# Substitutions in a nanobody directed at CbiX

The target is the cobalamin biosynthesis protein CbiX from Myxococcia.

Target sequence: MDNTALIVVDHGSRREASNAMLECLTGLVAKLSETRYHYVTYAHMELAPPTIDEAVQLCVEQGATKIVLALFFLGPGRHAREDIPRMAKEASEKYGVEVLVTAPLGTDERIARLLLQRAEEVLGGDGGDFIVC

Starting nanobody, numbered sequentially along the chain: QVQLVESGGGSAQPGGSLRLSCAVSGSIFRIIDMGWFRQAPGKQRELVARIQSFGDVINYADSVKGRFTISRDNGWNTVYLQSNSLKPEDSAVYYCNVYARLSGSGRMRLYWGQGTQVTVSS

Predicted starting complex, target first:
């Protein structure tokens, strides 16, 4: 049976609040995934630990035999098309594990609905504060 | 340094219970998650239960759902595994681990305990 780990990946930030948001999101992903993944964790492409390399190592040490990098990126910029796939290939070779990379979030009805919800909140006077979880 | 000490292992009869404890000490800034794994002879080490500090998200292996409960104290100094309705198939060495951000360096590190034997007789 494959032990597949999921790593939620963003760009990373020098701002701790931004990095904490990814950790919070990863907790929600873990909850929604229940037992589908052997392990759900996160990584930053740069600027903060854990890095993709470190997160892949963590997953392998805990028994993962396959890893999916789930990109918390909106569109297909150079990072999503080139940098992260290269990092995935390097980690795969280094740790002897298959590392797959998702498409970025892109256009999705769920994202469009969230945009409309945020607009409604600010029009109603309830928006403006950025809450990290 | 970070240290993990498991305790509470031992022998049990089928249908019995054991409570495993894992005490965590050392220079930890923040614990990310803690878990219990087990390894029977000739088998690969497998996840039993994991608790994430964010949101107290808990995952169980299918083989222990409804029988085992993972919990922790308020300070994340100890994680517990209440193992009820034990079966011979639960016999294994049980390991705890912790994934944490260290004080000072800020590095993220995974640590494993030494293991504690659980033996469920027939």
């Amino acid at each position: 049976m494959d032990n597949t780990a999921l790593i939620v990946v963003d760009h990373g930030s020098r701002r701790e609040a931004s990095n904490a948001m990814l950790e919070c999101l990863t907790g929600l992903v873990a909850k929604l995934s229940e037992t589908r993944y052997h392990y759900v964790t996160y990584a930053h492409m740069e600027l903060a630990p854990p890095t993709i390399d470190e997160a892949v190592q963590l997953c392998v040490e805990q028994g993962a035999t396959k890893i999916v990098l789930a990109l918390f990126f909106l569109g297909p910029g150079r990072h999503a098309r080139e940098d992260i796939p290269r990092m995935a290939k390097e980690a795969s070779e280094k740790y002897g594990v298959e590392v797959l990379v998702t498409a970025p979030l892109g256009t999705d009805e769920r994202i469009a609905r969230l945009l409309l919800q945020r607009a409604e909140e600010v029009l109603g006077g309830d928006g403006g504060d950025f809450i990290v979880c | 340094q970070v240290q993990l000490v498991e305790s509470g292992g031992g022998s049990a009869q089928p249908g019995g219970s054991l409570r495993l404890s894992c005490a965590v000490s050392g220079s930890i800034f923040r614990i990310i998650d803690m878990g219990w794994f087990r390894q029977a002879p000739g088998k690969q080490r497998e996840l039993v239960a994991r608790i994430q500090s964010f949101g107290d998200v808990i995952n169980y292996a299918d083989s222990v759902k409804g029988r085992f409960t993972i919990s922790r104290d308020n300070g994340w100094n100890t994680v517990y595994l209440q193992s009820n309705s034990l079966k011979p198939e639960d016999s294994a060495v049980y390991y705890c681990n912790v994934y944490a951000r260290l004080s000072g360096s800020g590095r993220m590190r995974l640590y494993w305990g030494q293991g504690t034997q659980v033996t469920v007789s027939s």

All structures and changes in binding described here are computed predictions, untested by experiment.

## D33T and M108R

Replacing D33 in the nanobody's CDR1 with threonine and M108 in CDR3 with arginine gives a candidate that ranks far worse than the starting sequence. Originally, D33 hydrogen-bonds to and rests against target Y39 on a strand, while M108 lies on the target loop residues P49 and P50. The candidate has no reliable predicted placement. A charged side chain may suit the prolines poorly, but the two effects cannot be separated, and neither substitution is kept.

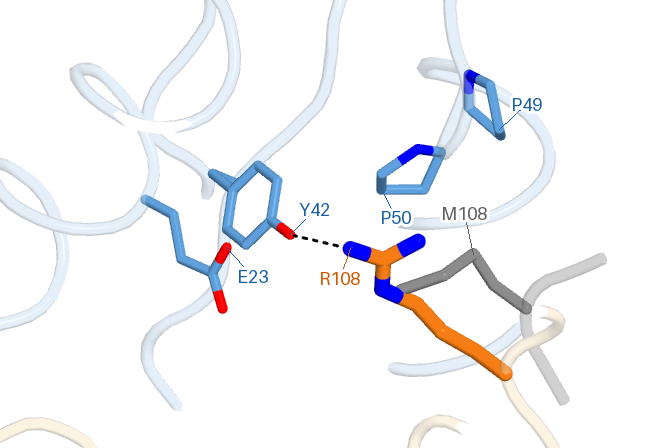
M108R near target E23, Y42, P49 and P50, with the old side chain gray, the new one orange and target residues blue. Dashes in these pictures mark polar contacts in a single prediction; some don't hold up in repeat predictions, and the text doesn't count them.

## R109K

The conservative CDR3 substitution R109K ranks lower and is dropped. Neither arginine nor lysine makes a lasting contact with the target, although the neighboring binder residue L110 loses its packing against target Q62. Since the charge is preserved, an indirect effect on the loop's shape is a possible cause.

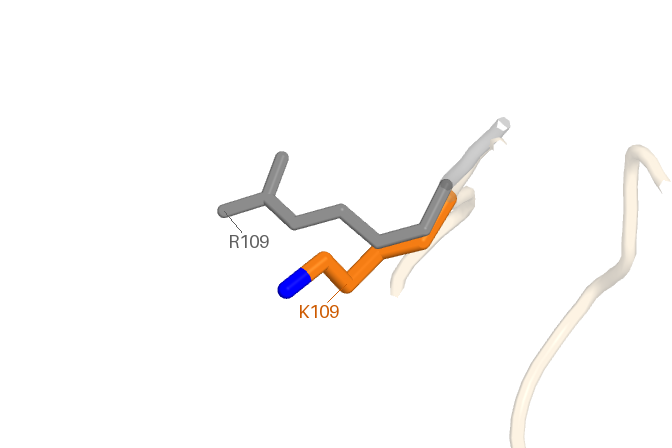
R109K, with no target residue near enough to be drawn.

## V57T

With V57T in CDR2, the modelled interface deteriorates. Valine packs against A30 and K31 on a target helix, whereas threonine only grazes these and G27. Binder R101 and M108 gain contacts with target P49 and E54, but binder F37, F54 and N59 lose theirs with target Q62, C24 and E34, respectively. Exchanging a methyl group for a hydroxyl probably spoils a small nonpolar fit, and valine stays.

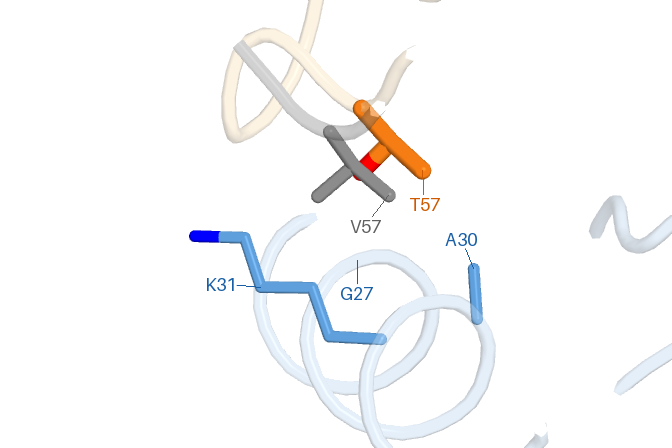
V57T beside target G27, A30 and K31.

## L110P

L110P, in CDR3, comes out far behind in the prediction and is discarded. Leucine covers the helical target residues L58, E61 and Q62, and with proline the complex cannot be modelled with confidence. Proline has less reach and restricts the backbone, so it may both remove packing and distort the loop.

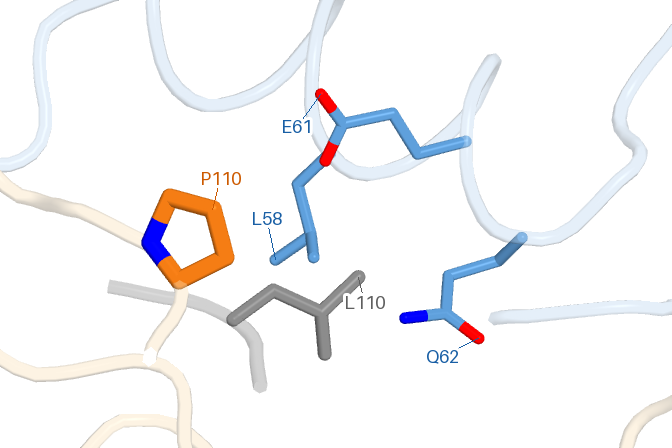
L110P with target L58, E61 and Q62.

## D33Q, G55F and A100V

A candidate combining D33Q in CDR1, G55F in CDR2 and A100V in CDR3 ranks better and becomes the parent sequence. Q33 preserves the hydrogen bond and packing with target Y39, and position 100 has no steady contact before or after. Where glycine made no lasting contact, F55 lies against target C24, G27 and L28.

This added nonpolar surface is a plausible source of the gain, though no substitution is tested alone. The gain comes despite lost hydrogen bonds from binder N59 to the target E34 backbone and from binder N97 to target Q62, which also loses its packing with binder L110.

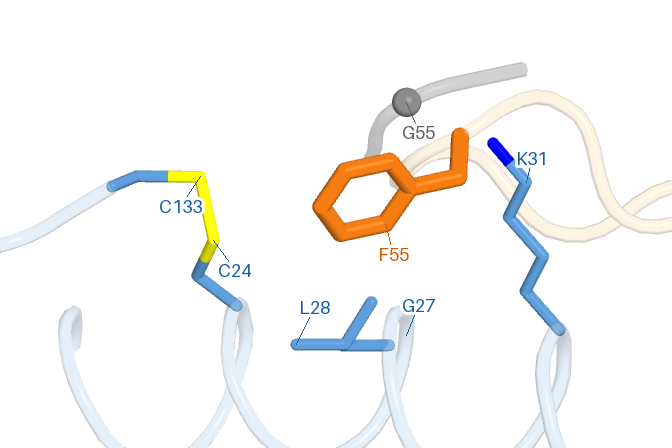
G55F among target C24, G27, L28, K31 and C133.

## M108F

M108F ranks about level with the new parent sequence, which is retained. Phenylalanine covers target P49 and P50 as methionine does, and also reaches Y42. This loop appears to accept either hydrophobic side chain, and the extra contact brings no evident advantage.

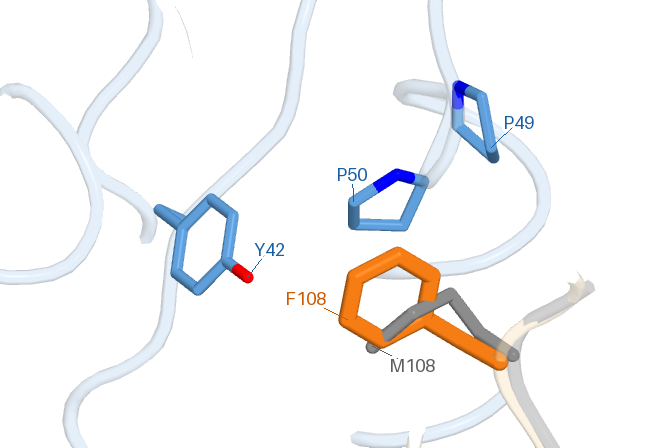
M108F next to target Y42, P49 and P50.

## V57Y

Tyrosine in place of V57 is far inferior by the score. The compact contact of valine with target A30 and K31 gives way to a complex with no dependable arrangement. Together with the threonine result, this suggests a site suited to a side chain both small and nonpolar. Valine again remains.

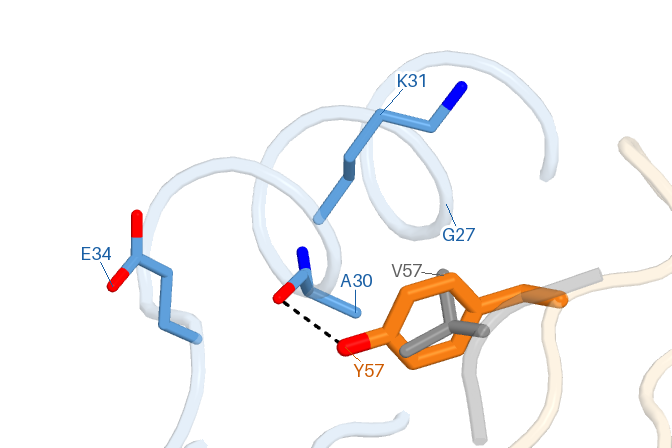
V57Y near target G27, A30, K31 and E34.

## F54A, F55W and L110F

The modelled interface deteriorates sharply when F54A and F55W in CDR2 are combined with L110F in CDR3. Binder F54 packs against target E23, C24 and C133, while alanine hardly reaches the surface. W55 retains the contacts of F55, adding packing with target C133 and a hydrogen bond to the target C24 backbone. F110 meets target L58 and E61 as leucine does, and binder R101 gains contact with target P49.

These contacts do not readily explain so large a decline. Lost packing at position 54 or strain from the larger side chains might contribute, and the whole set is dropped.

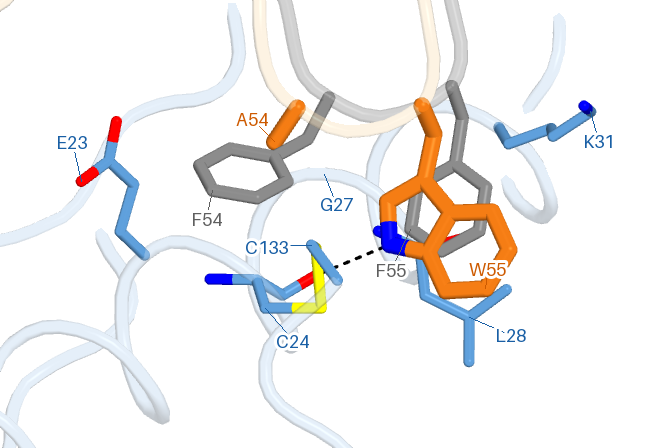
F55W and F54A with target E23, C24, G27, L28, K31 and C133.

## Q33L, R101Y and G106V

Q33L, together with the CDR3 substitutions R101Y and G106V, ranks far lower and is not carried forward. In the parent sequence, Q33 hydrogen-bonds to target Y39, R101 forms a salt bridge with target E23, and G106 brushes target P49. The candidate's position on the target is uncertain. Leucine cannot supply that hydrogen bond, tyrosine lacks the positive charge, and valine is less flexible than glycine; any of these could matter.

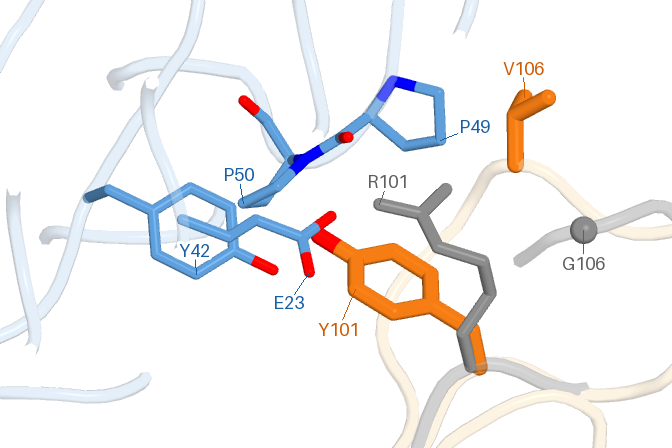
R101Y and G106V laid onto the earlier design's pose, near target E23, Y42, P49 and P50.

## Q33R

On its own, Q33R ranks far worse, so glutamine is kept. Q33 both bonds to and leans on target Y39, whereas the arginine candidate yields no trustworthy model of the complex. Arginine can also donate hydrogen bonds, which points to its length or positive charge as the likely difficulty.

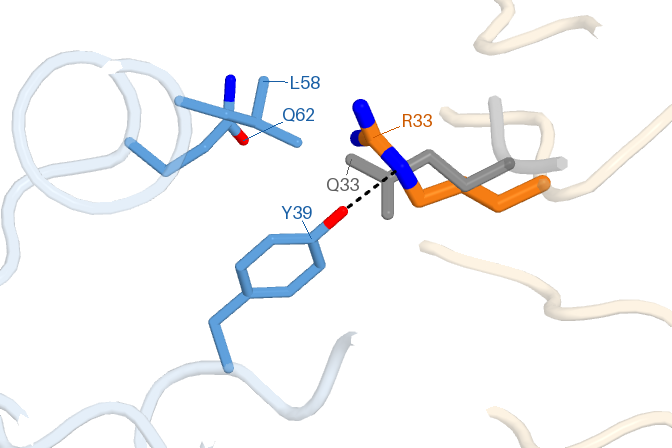
Q33R with target Y39, L58 and Q62.

## R30Q

The CDR1 substitution R30Q leaves the ranking essentially unchanged and is not adopted. Arginine forms salt bridges with target E16 and E23, while glutamine only skims E23. The bridges apparently contribute little on balance, as can happen when charged groups are equally well satisfied by water.

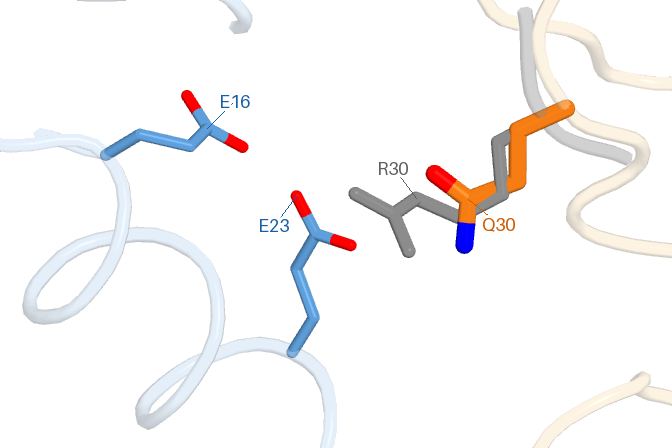
R30Q beside target E16 and E23.

## F54S and M108F

Pairing F54S with M108F improves the modelled interface, and both enter the parent sequence. Serine gives up the ring's packing against target E23, C24 and C133, making only light contact with E23 and G27. F108 keeps the contact with target P49 and P50. Elsewhere, binder Q33 and N97 gain hydrogen bonds to target Q62, and binder N59 recovers its bond to the target E34 backbone.

Because M108F alone is neutral, the benefit probably comes from F54S or from the combination. A smaller residue at position 54 may let the nanobody settle into better polar contacts.

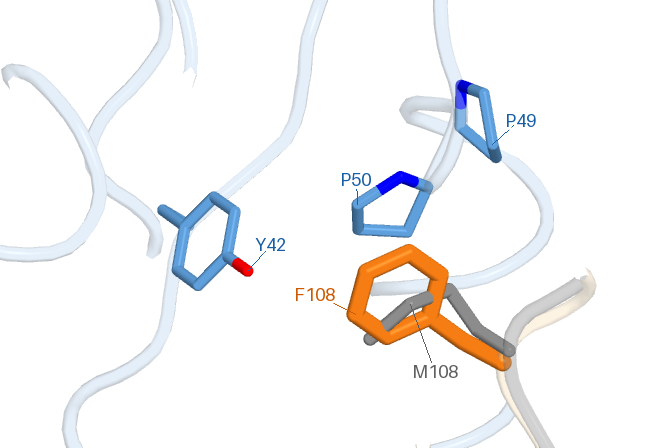
M108F against target Y42, P49 and P50.

## S105T

S105T, in CDR3, comes out about even in the prediction, and serine stays. Neither residue engages the target consistently, so the added methyl group presumably has little to act on.

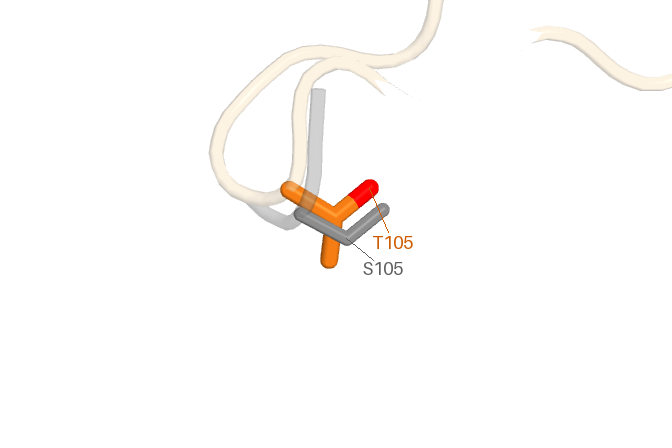
S105T, with no target residue close enough to appear.

## S53V

The candidate carrying S53V in CDR2 ranks higher and takes over as the parent sequence. Position 53 has no steady target contact with either side chain, but the contacts of its neighbors change. Binder Q52 now packs against target Y39, and binder S54 hydrogen-bonds to target E23. Binder F55 gains target E23 while leaving C24, L28 and C133. The branched valine may act indirectly, by favoring a different conformation of CDR2.

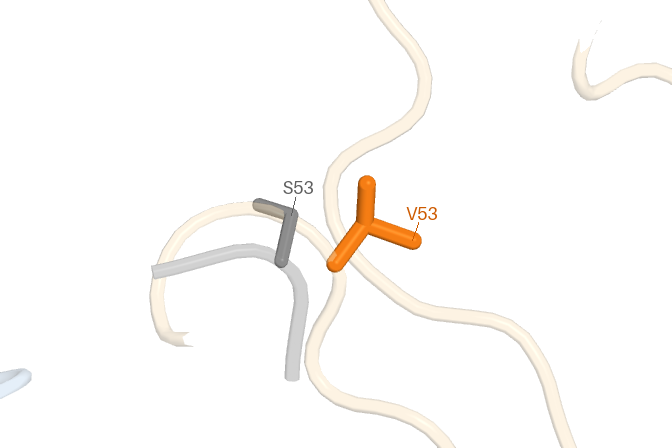
S53V, with no target residue within drawing distance.

## Q33N, Y99T and L110R

Combining Q33N with Y99T and L110R in CDR3 puts the candidate far behind in the prediction, and none is retained. In the parent sequence, Q33 bonds to target Y39 and Q62, Y99 rests on target L58, and L110 covers target L58 and E61. No convincing placement emerges for the candidate. Losing the nonpolar cover over L58 is a reasonable explanation, although the shorter residue at position 33 may share responsibility.

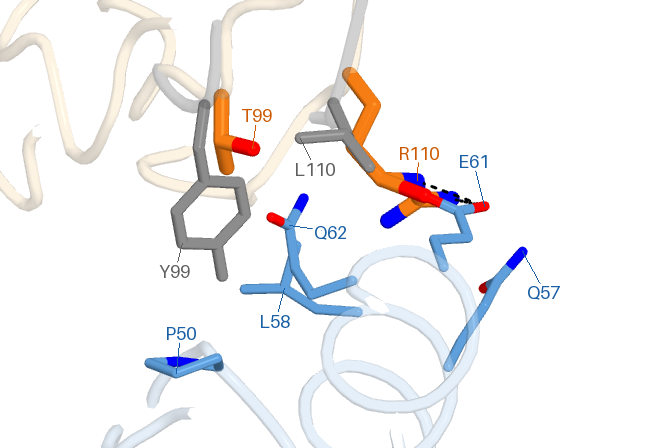
L110R and Y99T near target P50, Q57, L58, E61 and Q62.

## Q33N and D56Q

When Q33N is paired instead with D56Q in CDR2, the candidate is inferior by the score and is set aside. N33 keeps the hydrogen bond and packing with target Y39 but lacks the bond to target Q62. Position 56 only grazes target K31 in either form. Asparagine may be too short to span Y39 and Q62, though removing a negative charge near K31 could also be costly.

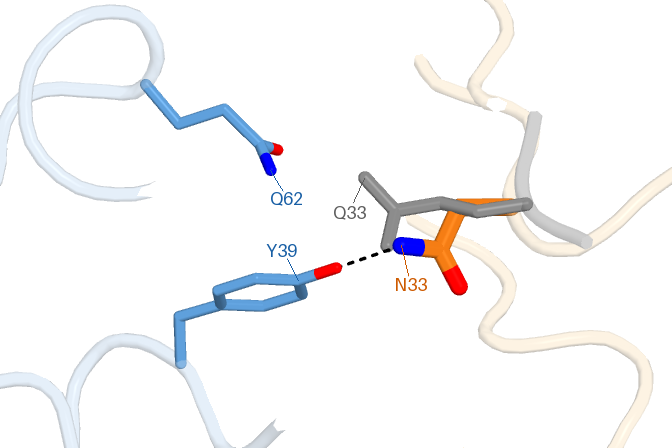
Q33N with target Y39 and Q62.

## I32L and S54N

I32L in CDR1 and S54N in CDR2 together come out ahead in the prediction, and both are kept. L32 lightly touches target E23 and Y42, where isoleucine had no persistent contact. N54 maintains serine's hydrogen bond to target E23 and adds packing against it. This fuller contact may explain the gain, but neither substitution is tested separately.

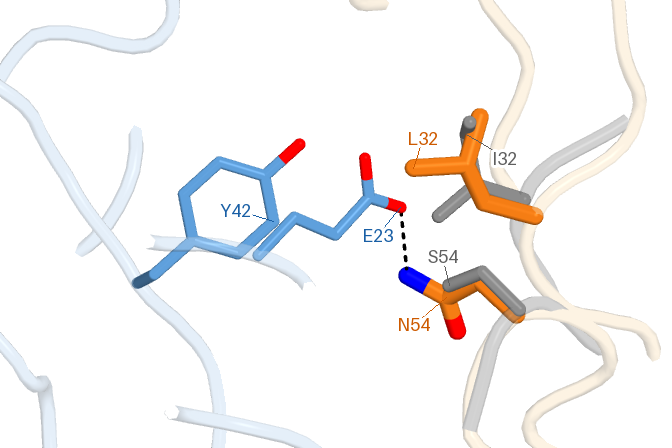
S54N and I32L beside target E23 and Y42.

## The resulting nanobody

The best design overall carries I32L, D33Q, S53V, F54N, G55F, A100V and M108F. It ranks far better than the starting nanobody, and its interface is predicted with confidence.

Final sequence: QVQLVESGGGSAQPGGSLRLSCAVSGSIFRILQMGWFRQAPGKQRELVARIQVNFDVINYADSVKGRFTISRDNGWNTVYLQSNSLKPEDSAVYYCNVYVRLSGSGRFRLYWGQGTQVTVSS

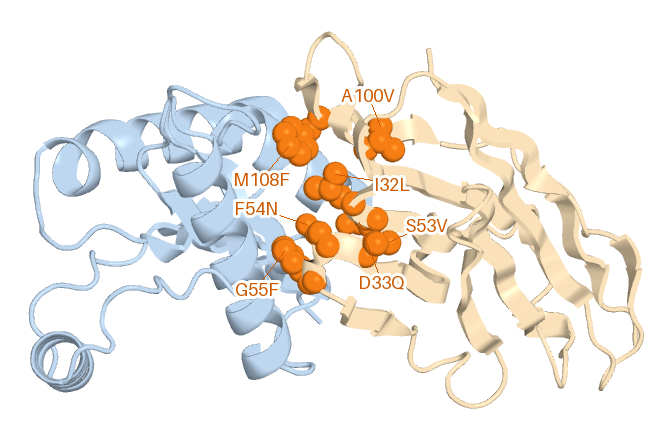
The whole final complex, with the target pale blue, the binder pale orange and side chains that differ from the start as orange spheres.

## What the predictions favor against CbiX

Around target Y39 and Q62, the predictions favor a network of hydrogen bonds. Glutamine at binder position 33 reaches both residues. Binder R50 and Q52 pack against Y39 and bond to the target backbone at H38 and V40, respectively, while binder R50 and N97 bond to Q62. The framework residues F37 and L47 add packing against target Q62 and H38.

Along the helical surface bearing target E23, the preferred CDR2 has valine at position 53, apparently for shape, a small hydrogen-bonding residue at 54 and phenylalanine at 55. In the final model that ring covers target E23, T26, G27 and Y42. Binder R30 and R101 form salt bridges with target E23 and E16, respectively, although the charge at position 30 appears dispensable where tested.

The remaining surface favors hydrophobic side chains: phenylalanine or methionine at binder position 108 over target P49 and P50, binder Y99 and L110 over target L58, and binder W112 against target E61, to which it also hydrogen-bonds.

The single substitutions argue against arginine at binder position 33, threonine or tyrosine at 57, lysine at 109 and proline at 110. Shortening Q33, enlarging F55 or placing polar residues over target L58 also looks unfavorable, but that evidence comes only from combined substitutions.